This is a worked example of improving a small designed protein, a minibinder of 93 residues, against one target. The target is subunit 4 of the outer dynein arm docking complex, from Euteleostomi, part of the machinery that anchors dynein motors to the microtubules of cilia. The sequence used may be a single domain of it.

Target sequence: MSDPEGETLRSTFPSYMAEGERLYLCGEFSKAAQSFSNALYLQDGDKNCLVARSKCFLKMGDLERSLKDAEASLQSDPAFCKVIA

The site is a helical surface with two characters. Leucines, together with Val51 and Ala70, make a greasy strip, while Lys47, Lys55 and Lys59 bring positive charge. A binder has to cover the first and answer the second.

Starting binder sequence: SEEEEDEEEPETPEGRRAARRRFRLTMIVVLLELNIEAENEGIEELTEEQMEAIANARTFREFKRILKRIYPGVSEEELREMWREGKDAVRRQ

Here is the predicted structure of the unmutated complex.
């Protein structure tokens, strides 16, 4: 059997990410942002997700929210850019 | 070459400032995506300082100079694609 019965019916971080990416490609930026927000609720501060939501807000013309997400990605990024660590 | 953006060229300092902010933010987001790719491939990532320097580039030539210094093997086609993303954001509203 390939999948646990409950996984396809449950909200998971990977499923929200995939759905957000799909919605983004369809041009549904507001819905994509919502899906990425759901993912961030499950895994707060995820850099990939913050960047993805920032892109959604860019496409929507919401520069303030885009900037907040980009900055949040960089703030969790001191660990991301830790060449010294 | 880059004059197409002047179709919506802001007449006010306020509008020019907004357009520059939009370009810079878009470039930072593009560079953040590049860093995600670099992480996935196990290659050196851009630092915050490097990303800010690249995002403040005012011409493609300056943008290219900085990025080629960090990634000597990056193709001009990849650089043009990234730069175009920033220019498209300014043109799009």
């Amino acid at each position: 059997m390939s999948d646990p019965e409950g996984e396809t019916l449950r909200s998971t971080f990977p499923s929200y990410m995939a759905e957000g990416e799909r919605l983004y490609l369809c041009g549904e930026f507001s819905k994509a942002a919502q899906s990425f927000s759901n993912a961030l609720y499950l895994q707060d501060g995820d850099k990939n997700c913050l960047v993805a939501r920032s892109k959604c807000f860019l496409k929507m013309g919401d520069l303030e929210r885009s900037l907040k997400d980009a900055e949040a990605s960089l703030q969790s990024d001191p660990a991301f850019c830790k060449v010294i660590a | 070459s880059e004059e197409e953006e002047d179709e919506e060229e802001p007449e006010t300092p306020e509008g020019r400032r907004a357009a520059r902010r939009r370009f810079r933010l878009t470039m930072i987001v593009v560079l953040l995506e590049l860093n995600i790719e670099a992480e996935n491939e196990g290659i050196e990532e851009l630092t915050e300082e490097q990303m800010e320097a690249i995002a403040n580039a005012r011409t493609f030539r300056e943008f290219k100079r900085i990025l080629k210094r960090i990634y000597p093997g990056v193709s001009e086609e990849e650089l043009r694609e990234m730069w175009r993303e920033g220019k498209d954001a300014v043109r799009r509203q």

Most of the starting contacts came from the binder's helix 1. Its Leu25 packed against the target's Leu58, Leu63, Ser66 and Leu67, and its Leu32 against Val51, Ala70 and Leu74. Arg22 touched Leu63, Thr26 touched Leu58, Val29 lay on Lys55 and Leu58, and Ile36 met Asn48 and Val51. Binder Glu33 formed a salt bridge with target Lys55, while Arg92, on helix 4, sat near the like-charged Lys59. Both the structures and the effects on binding described here were computed by a prediction model; none was measured in a laboratory. Each design altered the best one so far, called the template, and replaced it only if it was predicted to be better.

The first design carried L25F/I36L/R92A, and it was predicted to destabilize the complex, so the template stayed. On helix 1, Phe25 lost Leu63 but reached the target's Ala70 and Ile84, and Leu36 added Lys47 to the contacts of the old isoleucine. On helix 4, Ala92 had no steady contact, which also took a positive charge away from Lys59. With so much contact kept or gained, the contacts do not explain the result.

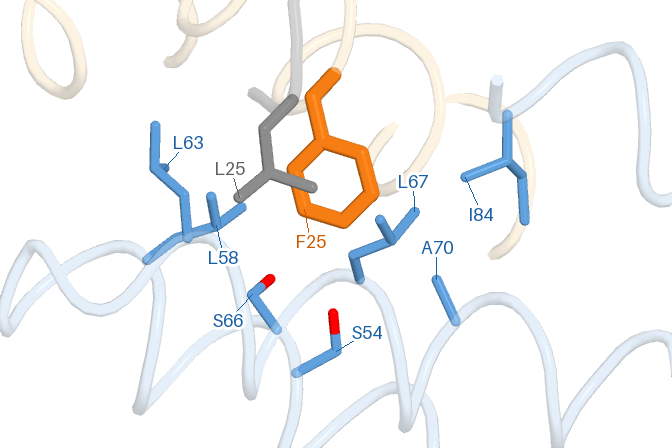
Close-up of L25F, with the old side chain gray, the new one orange and the target's residues blue, including Leu58, Leu63, Leu67 and Ile84. Each close-up shows one of several predicted models, with close polar atoms joined by dashes; the text follows the consensus of the predictions, so the two can differ.

Next came E39R/E48D, computed to be unfavorable; the template was kept. Glu39, near the end of helix 1, had only grazed the target's Lys47, and Glu48, on helix 2, had no steady partner. The model gave no reliable placement for this variant, so its new contacts cannot be read. One plausible factor is charge, since Arg39 would put a positive group where a negative one had been near a lysine.

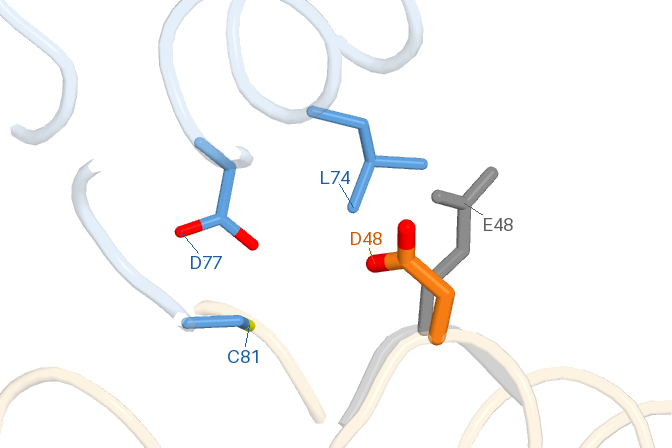
Close-up of E48D, laid onto the earlier design's pose, near the target's Leu74, Asp77 and Cys81.

The following design combined R21K/L32Y/E45D and scored below the template, which remained in place. Tyr32, in the middle of helix 1, still packed on the target's Val51 and Leu74 but lost Ala70. Lys21 gave up a slight touch on Leu63, and position 45, in a loop, had no steady contact before or after. The binder also shifted, and Ile28 picked up Phe80. Tyrosine's polar hydroxyl may suit this greasy patch less well than leucine does.

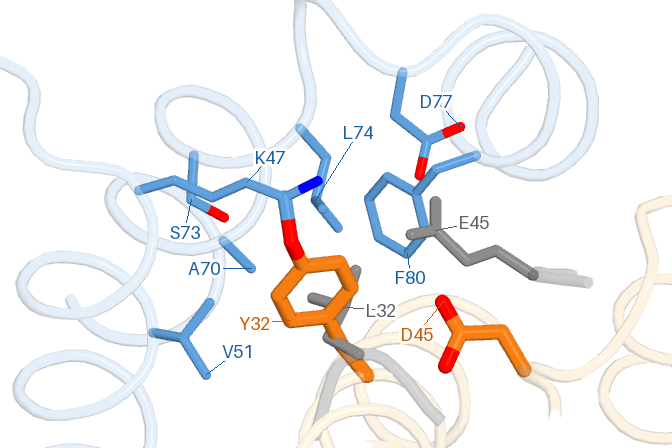
Close-up of L32Y and E45D beside target residues including Val51, Ala70, Leu74 and Phe80.

L25I/L32Y/E33R came next, and it fell far behind in the prediction; the template was unchanged. All three positions lie on helix 1, and in the template they supplied two greasy anchors and the salt bridge to the target's Lys55. No dependable pose was produced, so the lost contacts cannot be listed. The likeliest contributor is E33R, because arginine would repel Lys55 where glutamate had attracted it.

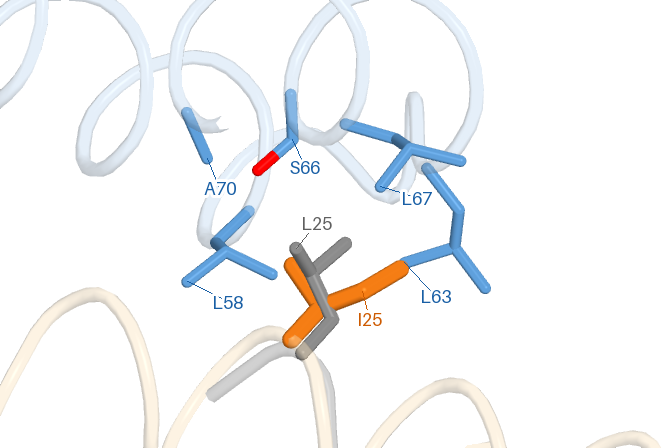
Close-up of L25I, laid onto the earlier design's pose, near the target's Leu58, Leu63, Leu67 and Ala70.

With L25Y/L32V, the complex was predicted to be less stable, and the template carried on. Tyr25 packed on the target's Leu67 and Ile84, and its side chain hydrogen bonded to the backbone of Ile84, but it left Leu58, Leu63 and Ser66. Val32 kept only Leu74 of leucine's three partners. Meanwhile Glu33 gained Val51 and Ile36 gained Lys47. Valine is smaller than leucine, so it probably covered less of the strip.

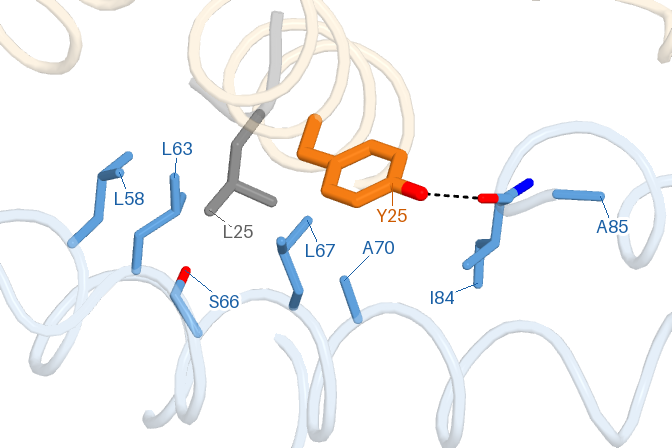
Close-up of L25Y near target residues including Leu58, Leu63, Leu67 and Ile84.

The next design held I36Y/E48I, and it was predicted to stabilize the complex by a wide margin. It became the new template, so both changes were carried forward. Tyr36 exchanged the target's Val51 for Lys47 while keeping Asn48. Ile48, on helix 2, packed on Ala79, Phe80 and Val83, where glutamate had touched nothing steadily. The pose shifted too: Arg22 hydrogen bonded to the backbone of Gly61, Leu25 moved from Leu58 to Ile84, Ile28 reached Phe80, and Val29 left Lys55. A greasy side chain facing a greasy patch is a likely source of the gain, though the two changes were never separated.

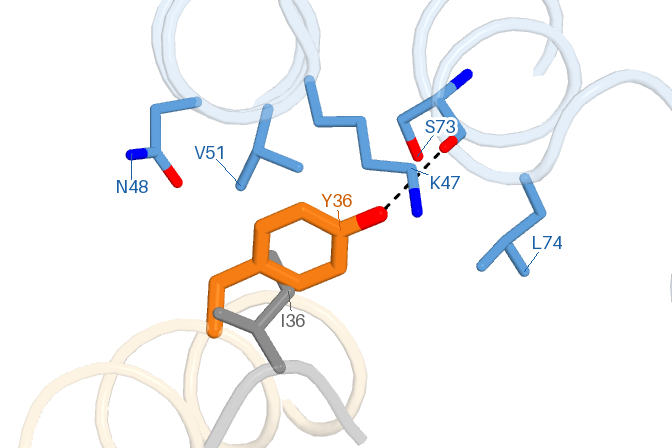
Close-up of I36Y near the target's Lys47, Asn48, Val51, Ser73 and Leu74.

On this template, Y36L/E52F/R92E was computed to be strongly unfavorable and was not kept. Leu36 held Lys47 and Asn48 and regained the target's Val51, and Phe52, on helix 2, still packed on Val83 as glutamate had. At the end of helix 4, Arg92 had hydrogen bonded through its side chain to the backbone of Leu58, whereas Glu92 only brushed Lys59. Arg22 lost its bond to Gly61, and Glu85 and Ile48 each lost a contact. Losing those polar links may have mattered more than the extra packing.

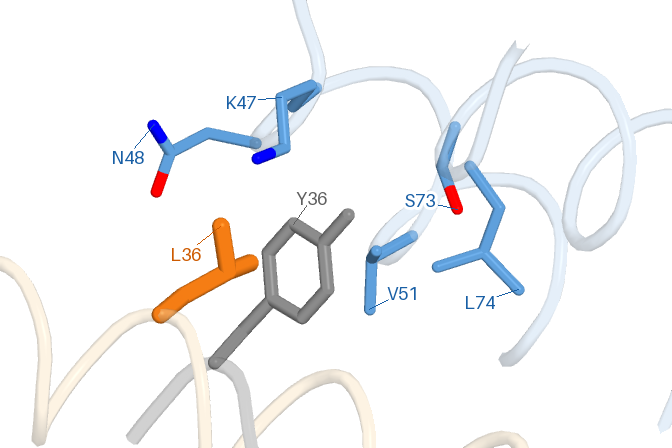
Close-up of Y36L near the target's Lys47, Asn48, Val51, Ser73 and Leu74.

The design with L25I/I48V/E52R scored far below the template, which stayed as it was. Ile25 kept the target's Leu67 but lost Leu63 and Ile84, Val48 kept only Phe80, and Arg52 lost Val83. Arg21 gained a salt bridge with target Glu64, while the backbone bonds made by the side chains of Arg22 and Arg24 disappeared. The simplest inference is that one new charge pair did not repay so much lost contact.

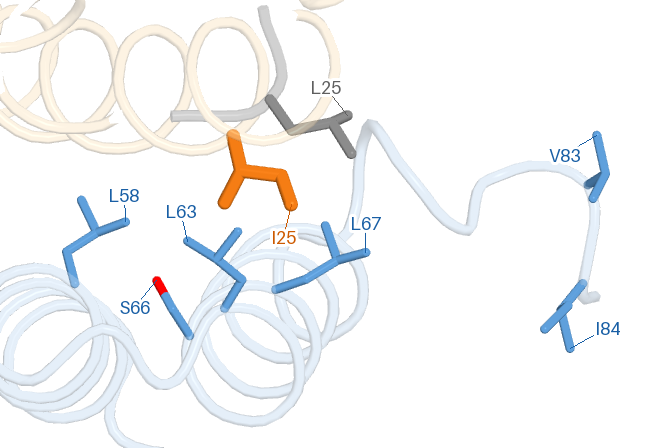
Close-up of L25I near target residues including Leu58, Leu63, Leu67 and Ile84.

Then came R24E/E52W/E85P, which was predicted to weaken the complex greatly; nothing was carried forward. In the template, Arg24 hydrogen bonded to the backbone of the target's Val83, Glu52 packed on Val83, and Glu85, on helix 4, paired with Lys59 and also touched Leu58. The model could not place this variant reliably. Proline tends to disrupt helices, so E85P is a reasonable suspect, but its share is unknown.

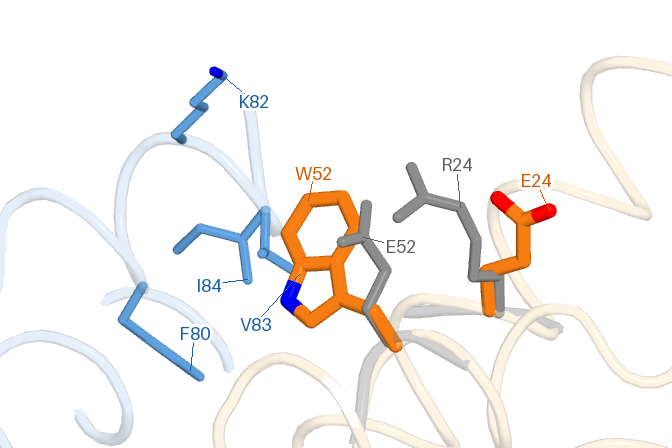
Close-up of E52W and R24E, laid onto the earlier design's pose, near the target's Phe80, Lys82, Val83 and Ile84.

E52D/R92M followed, finishing far behind in the prediction, and the template held. Asp52 still packed on the target's Val83, so that swap left its own contact intact. Met92 had no steady contact, and the bond from Arg92 to the backbone of Leu58 was gone. Arg22 also lost Gly61 and Glu85 lost its packing on Lys59, while Ile48 gained Asp77. Methionine cannot replace arginine's charged, hydrogen-bonding group, which may account for part of the drop.

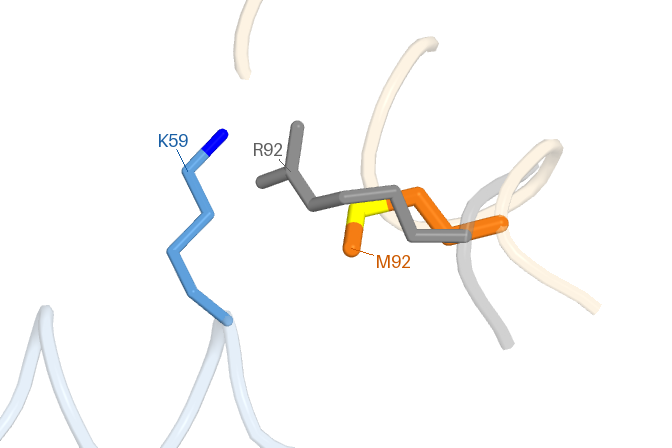
Close-up of R92M, with the old binder laid onto the new pose, near the target's Lys59.

A design with Y36V/I48P was computed to be highly unfavorable, leaving the template in place. Val36 kept the target's Lys47 and Asn48 and added Val51. Pro48 kept Ala79 and Phe80 but lost Val83. Elsewhere, Ile28 traded Phe80 for Ile84, Val29 gained Ser54, and Asn40 hydrogen bonded with Asn48. The contacts at position 36 looked sound, so proline's poor fit within helix 2 is the more likely problem.

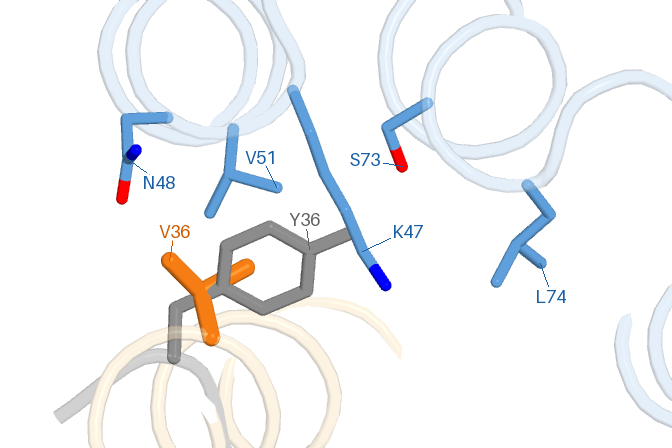
Close-up of Y36V near the target's Lys47, Asn48, Val51, Ser73 and Leu74.

R21N/L32P/I48F was next, and the complex was predicted to be much less stable; the template remained. Arg21 had made only slight contact with the target's Ile84 and Ala85, but Leu32 packed on Ala70 and Leu74, and Ile48 on Ala79, Phe80 and Val83. No trustworthy pose emerged, so the fate of Phe48 is unclear. Pro32 would sit in the middle of helix 1, which probably upset the main binding helix.

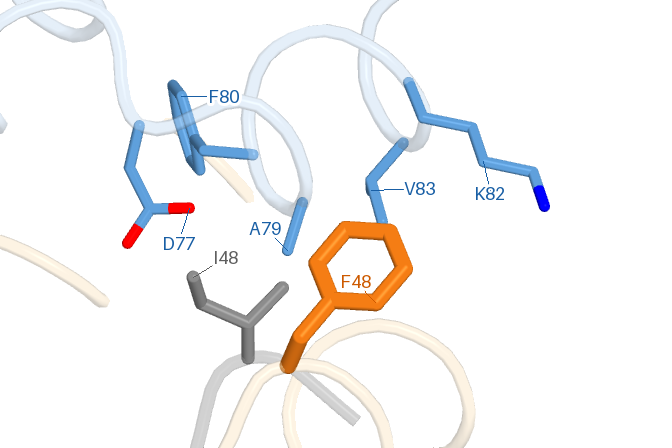
Close-up of I48F, laid onto the earlier design's pose, near the target's Asp77, Ala79, Phe80, Lys82 and Val83.

With R22L/E33A/I48E, the design scored well below the template, and none of the changes was kept. Leu22 still packed on the target's Leu63 but lost the bond to the backbone of Gly61. Ala33 touched Lys55 but no longer Val51. Glu48 kept all three of isoleucine's contacts and added a salt bridge with Lys82; Met51 gained Phe80 as Ile28 lost it. Removing the negative charge of Glu33 beside Lys55 is one likely cost.

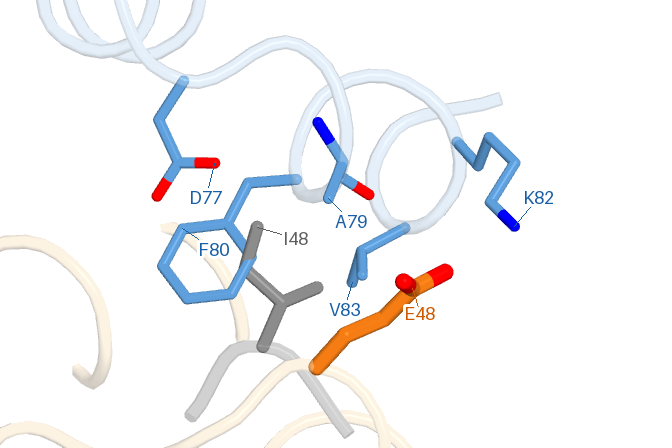
Close-up of I48E near the target's Asp77, Ala79, Phe80, Lys82 and Val83.

The design carrying I28M/E85W/R92D came out far behind in the prediction, so the template was retained. Ile28 had packed on the target's Phe80 and Val83, Glu85 had paired with Lys59, and Arg92 had bonded to the backbone of Leu58. With no reliable pose, the new contacts are unknown. Tryptophan has no negative charge to offer Lys59, which may be part of the loss.

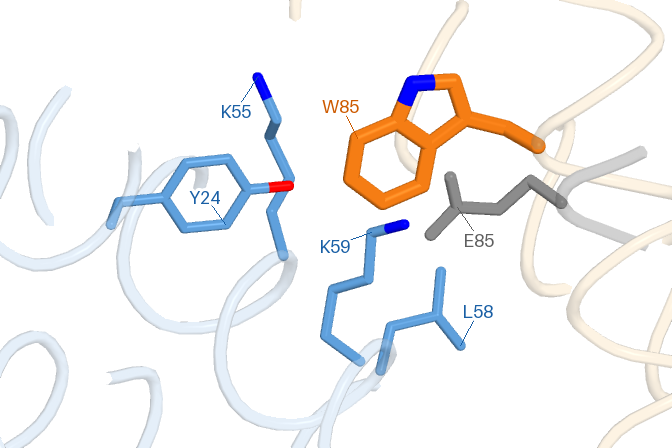
Close-up of E85W near the target's Tyr24, Lys55, Leu58 and Lys59.

I48A/E52D/E85D was likewise predicted to be strongly destabilizing, and the template did not change. Ala48 lost the target's Val83, Asp52 only skimmed that same residue, and Asp85 kept its salt bridge with Lys59 but not its packing on Leu58 and Lys59. Arg22 lost Gly61 and Leu25 lost Leu63. All three new side chains are shorter than the old ones, so reduced reach is a fair inference.

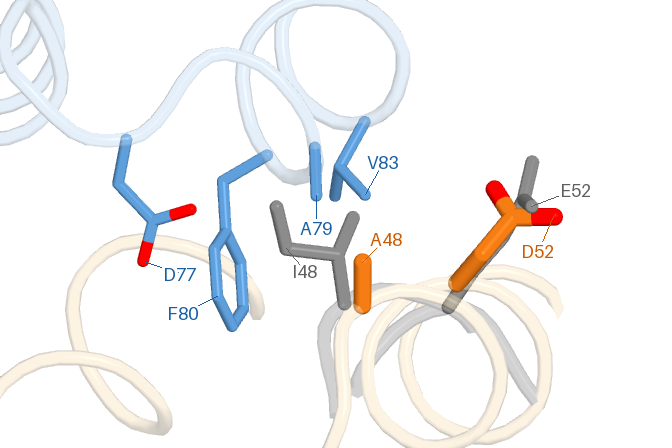
Close-up of I48A and E52D near the target's Asp77, Ala79, Phe80 and Val83.

L25Q/T26I/Y36V was computed to be favorable, plainly ahead of the template, and it became the new one with all three changes carried forward. Gln25 packed on the target's Leu67 and Ile84 and bonded through its side chain to the backbone of Ile84, though it lost Leu63. Ile26 kept Leu58 and added Leu63. Val36 gave up Lys47 for Val51. Arg24 gained a bond to the backbone of Ala85, while Arg22 lost the one to Gly61. Isoleucine is greasier than threonine, which suits the leucines beside it, but the gain belongs to the set.

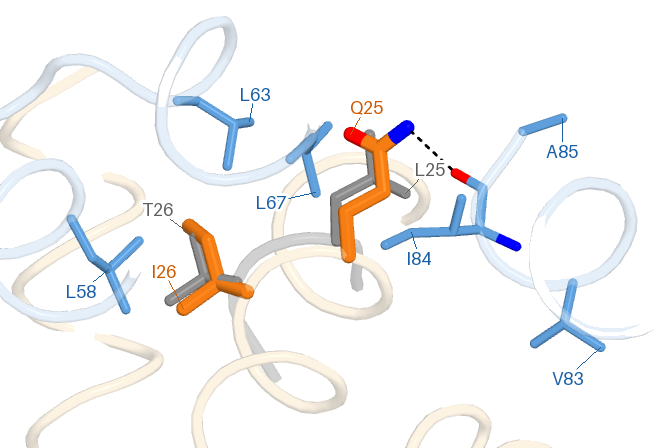
Close-up of L25Q and T26I near target residues including Leu58, Leu63, Leu67 and Ile84.

Against that template, I28V/L32D/E33R was predicted to destabilize the complex severely and was set aside. Val28 lost the target's Val83. Asp32 hydrogen bonded to Ser73 but lost Val51 and Phe80, and Arg33 still touched Lys55 without the salt bridge. The pose shifted, and Val29 lost Ser54, Lys55 and Leu58. Placing a charged aspartate against a greasy patch is a likely reason.

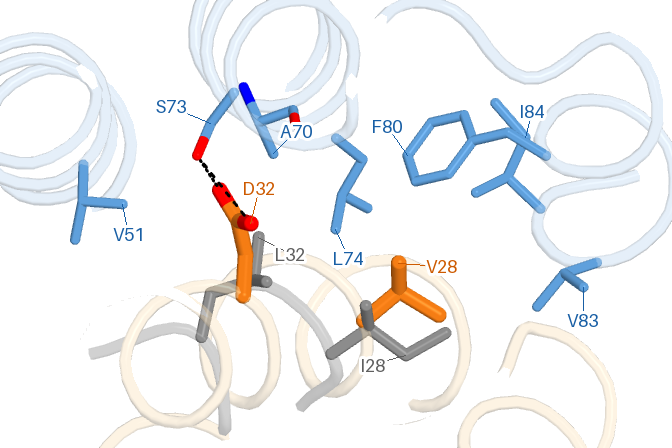
Close-up of L32D and I28V near target residues including Val51, Ala70, Leu74, Phe80 and Val83.

The best design overall was therefore the one that brought in L25Q/T26I/Y36V on top of E48I. Compared with the starting binder, it carried L25Q/T26I/I36V/E48I, and it was predicted to bind far better.

Final binder sequence: SEEEEDEEEPETPEGRRAARRRFRQIMIVVLLELNVEAENEGIEELTIEQMEAIANARTFREFKRILKRIYPGVSEEELREMWREGKDAVRRQ

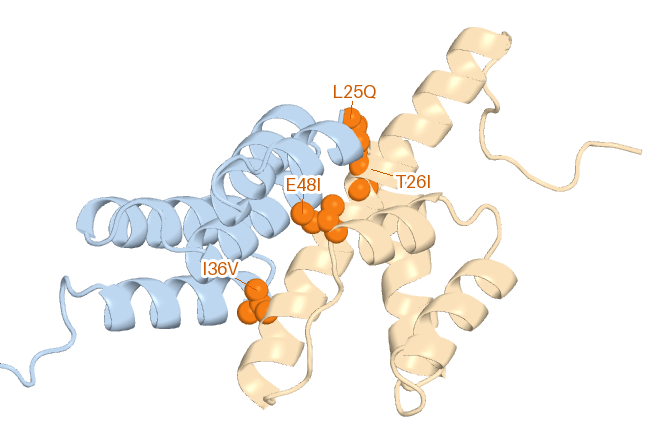
The whole final complex, with the target pale blue, the binder pale orange and the side chains that differ from the start shown as orange spheres.

What this target wants, as far as the predictions go, is a greasy helix 1 with charge at its margins. Positions 26, 28, 29, 32 and 36 of the binder carry much of the interface, facing the target's Val51, Leu58, Leu63, Leu74 and Phe80. Leucine is favored at 32: tyrosine, valine, proline and aspartate all appeared in losing designs, though always with other changes. Position 36 is more tolerant, since tyrosine and valine each appeared in a winning design, and valine in a losing one as well. Position 25 accepted a polar glutamine that reaches the backbone of Ile84, but tyrosine made a similar bond in a losing design, so that bond alone is no guarantee.

On helix 2, isoleucine at 48 is favored against Ala79, Phe80 and Val83. Valine, alanine, phenylalanine, proline and glutamate there all came with large predicted losses, again in mixed company.

Around the lysines, the predictions favor keeping glutamate at 33 and 85, which in the final model both paired with Lys55. Shortening Glu85 to aspartate kept a salt bridge, yet that design still lost. Arginine at 92 also looks worth keeping, even though it lies near Lys59, because every design that replaced it fell behind. The things to avoid are proline within the binding helices, a positive charge at 33, and a charged side chain at 32. Most of these lessons rest on changes made together, so testing them one at a time would be the natural next step.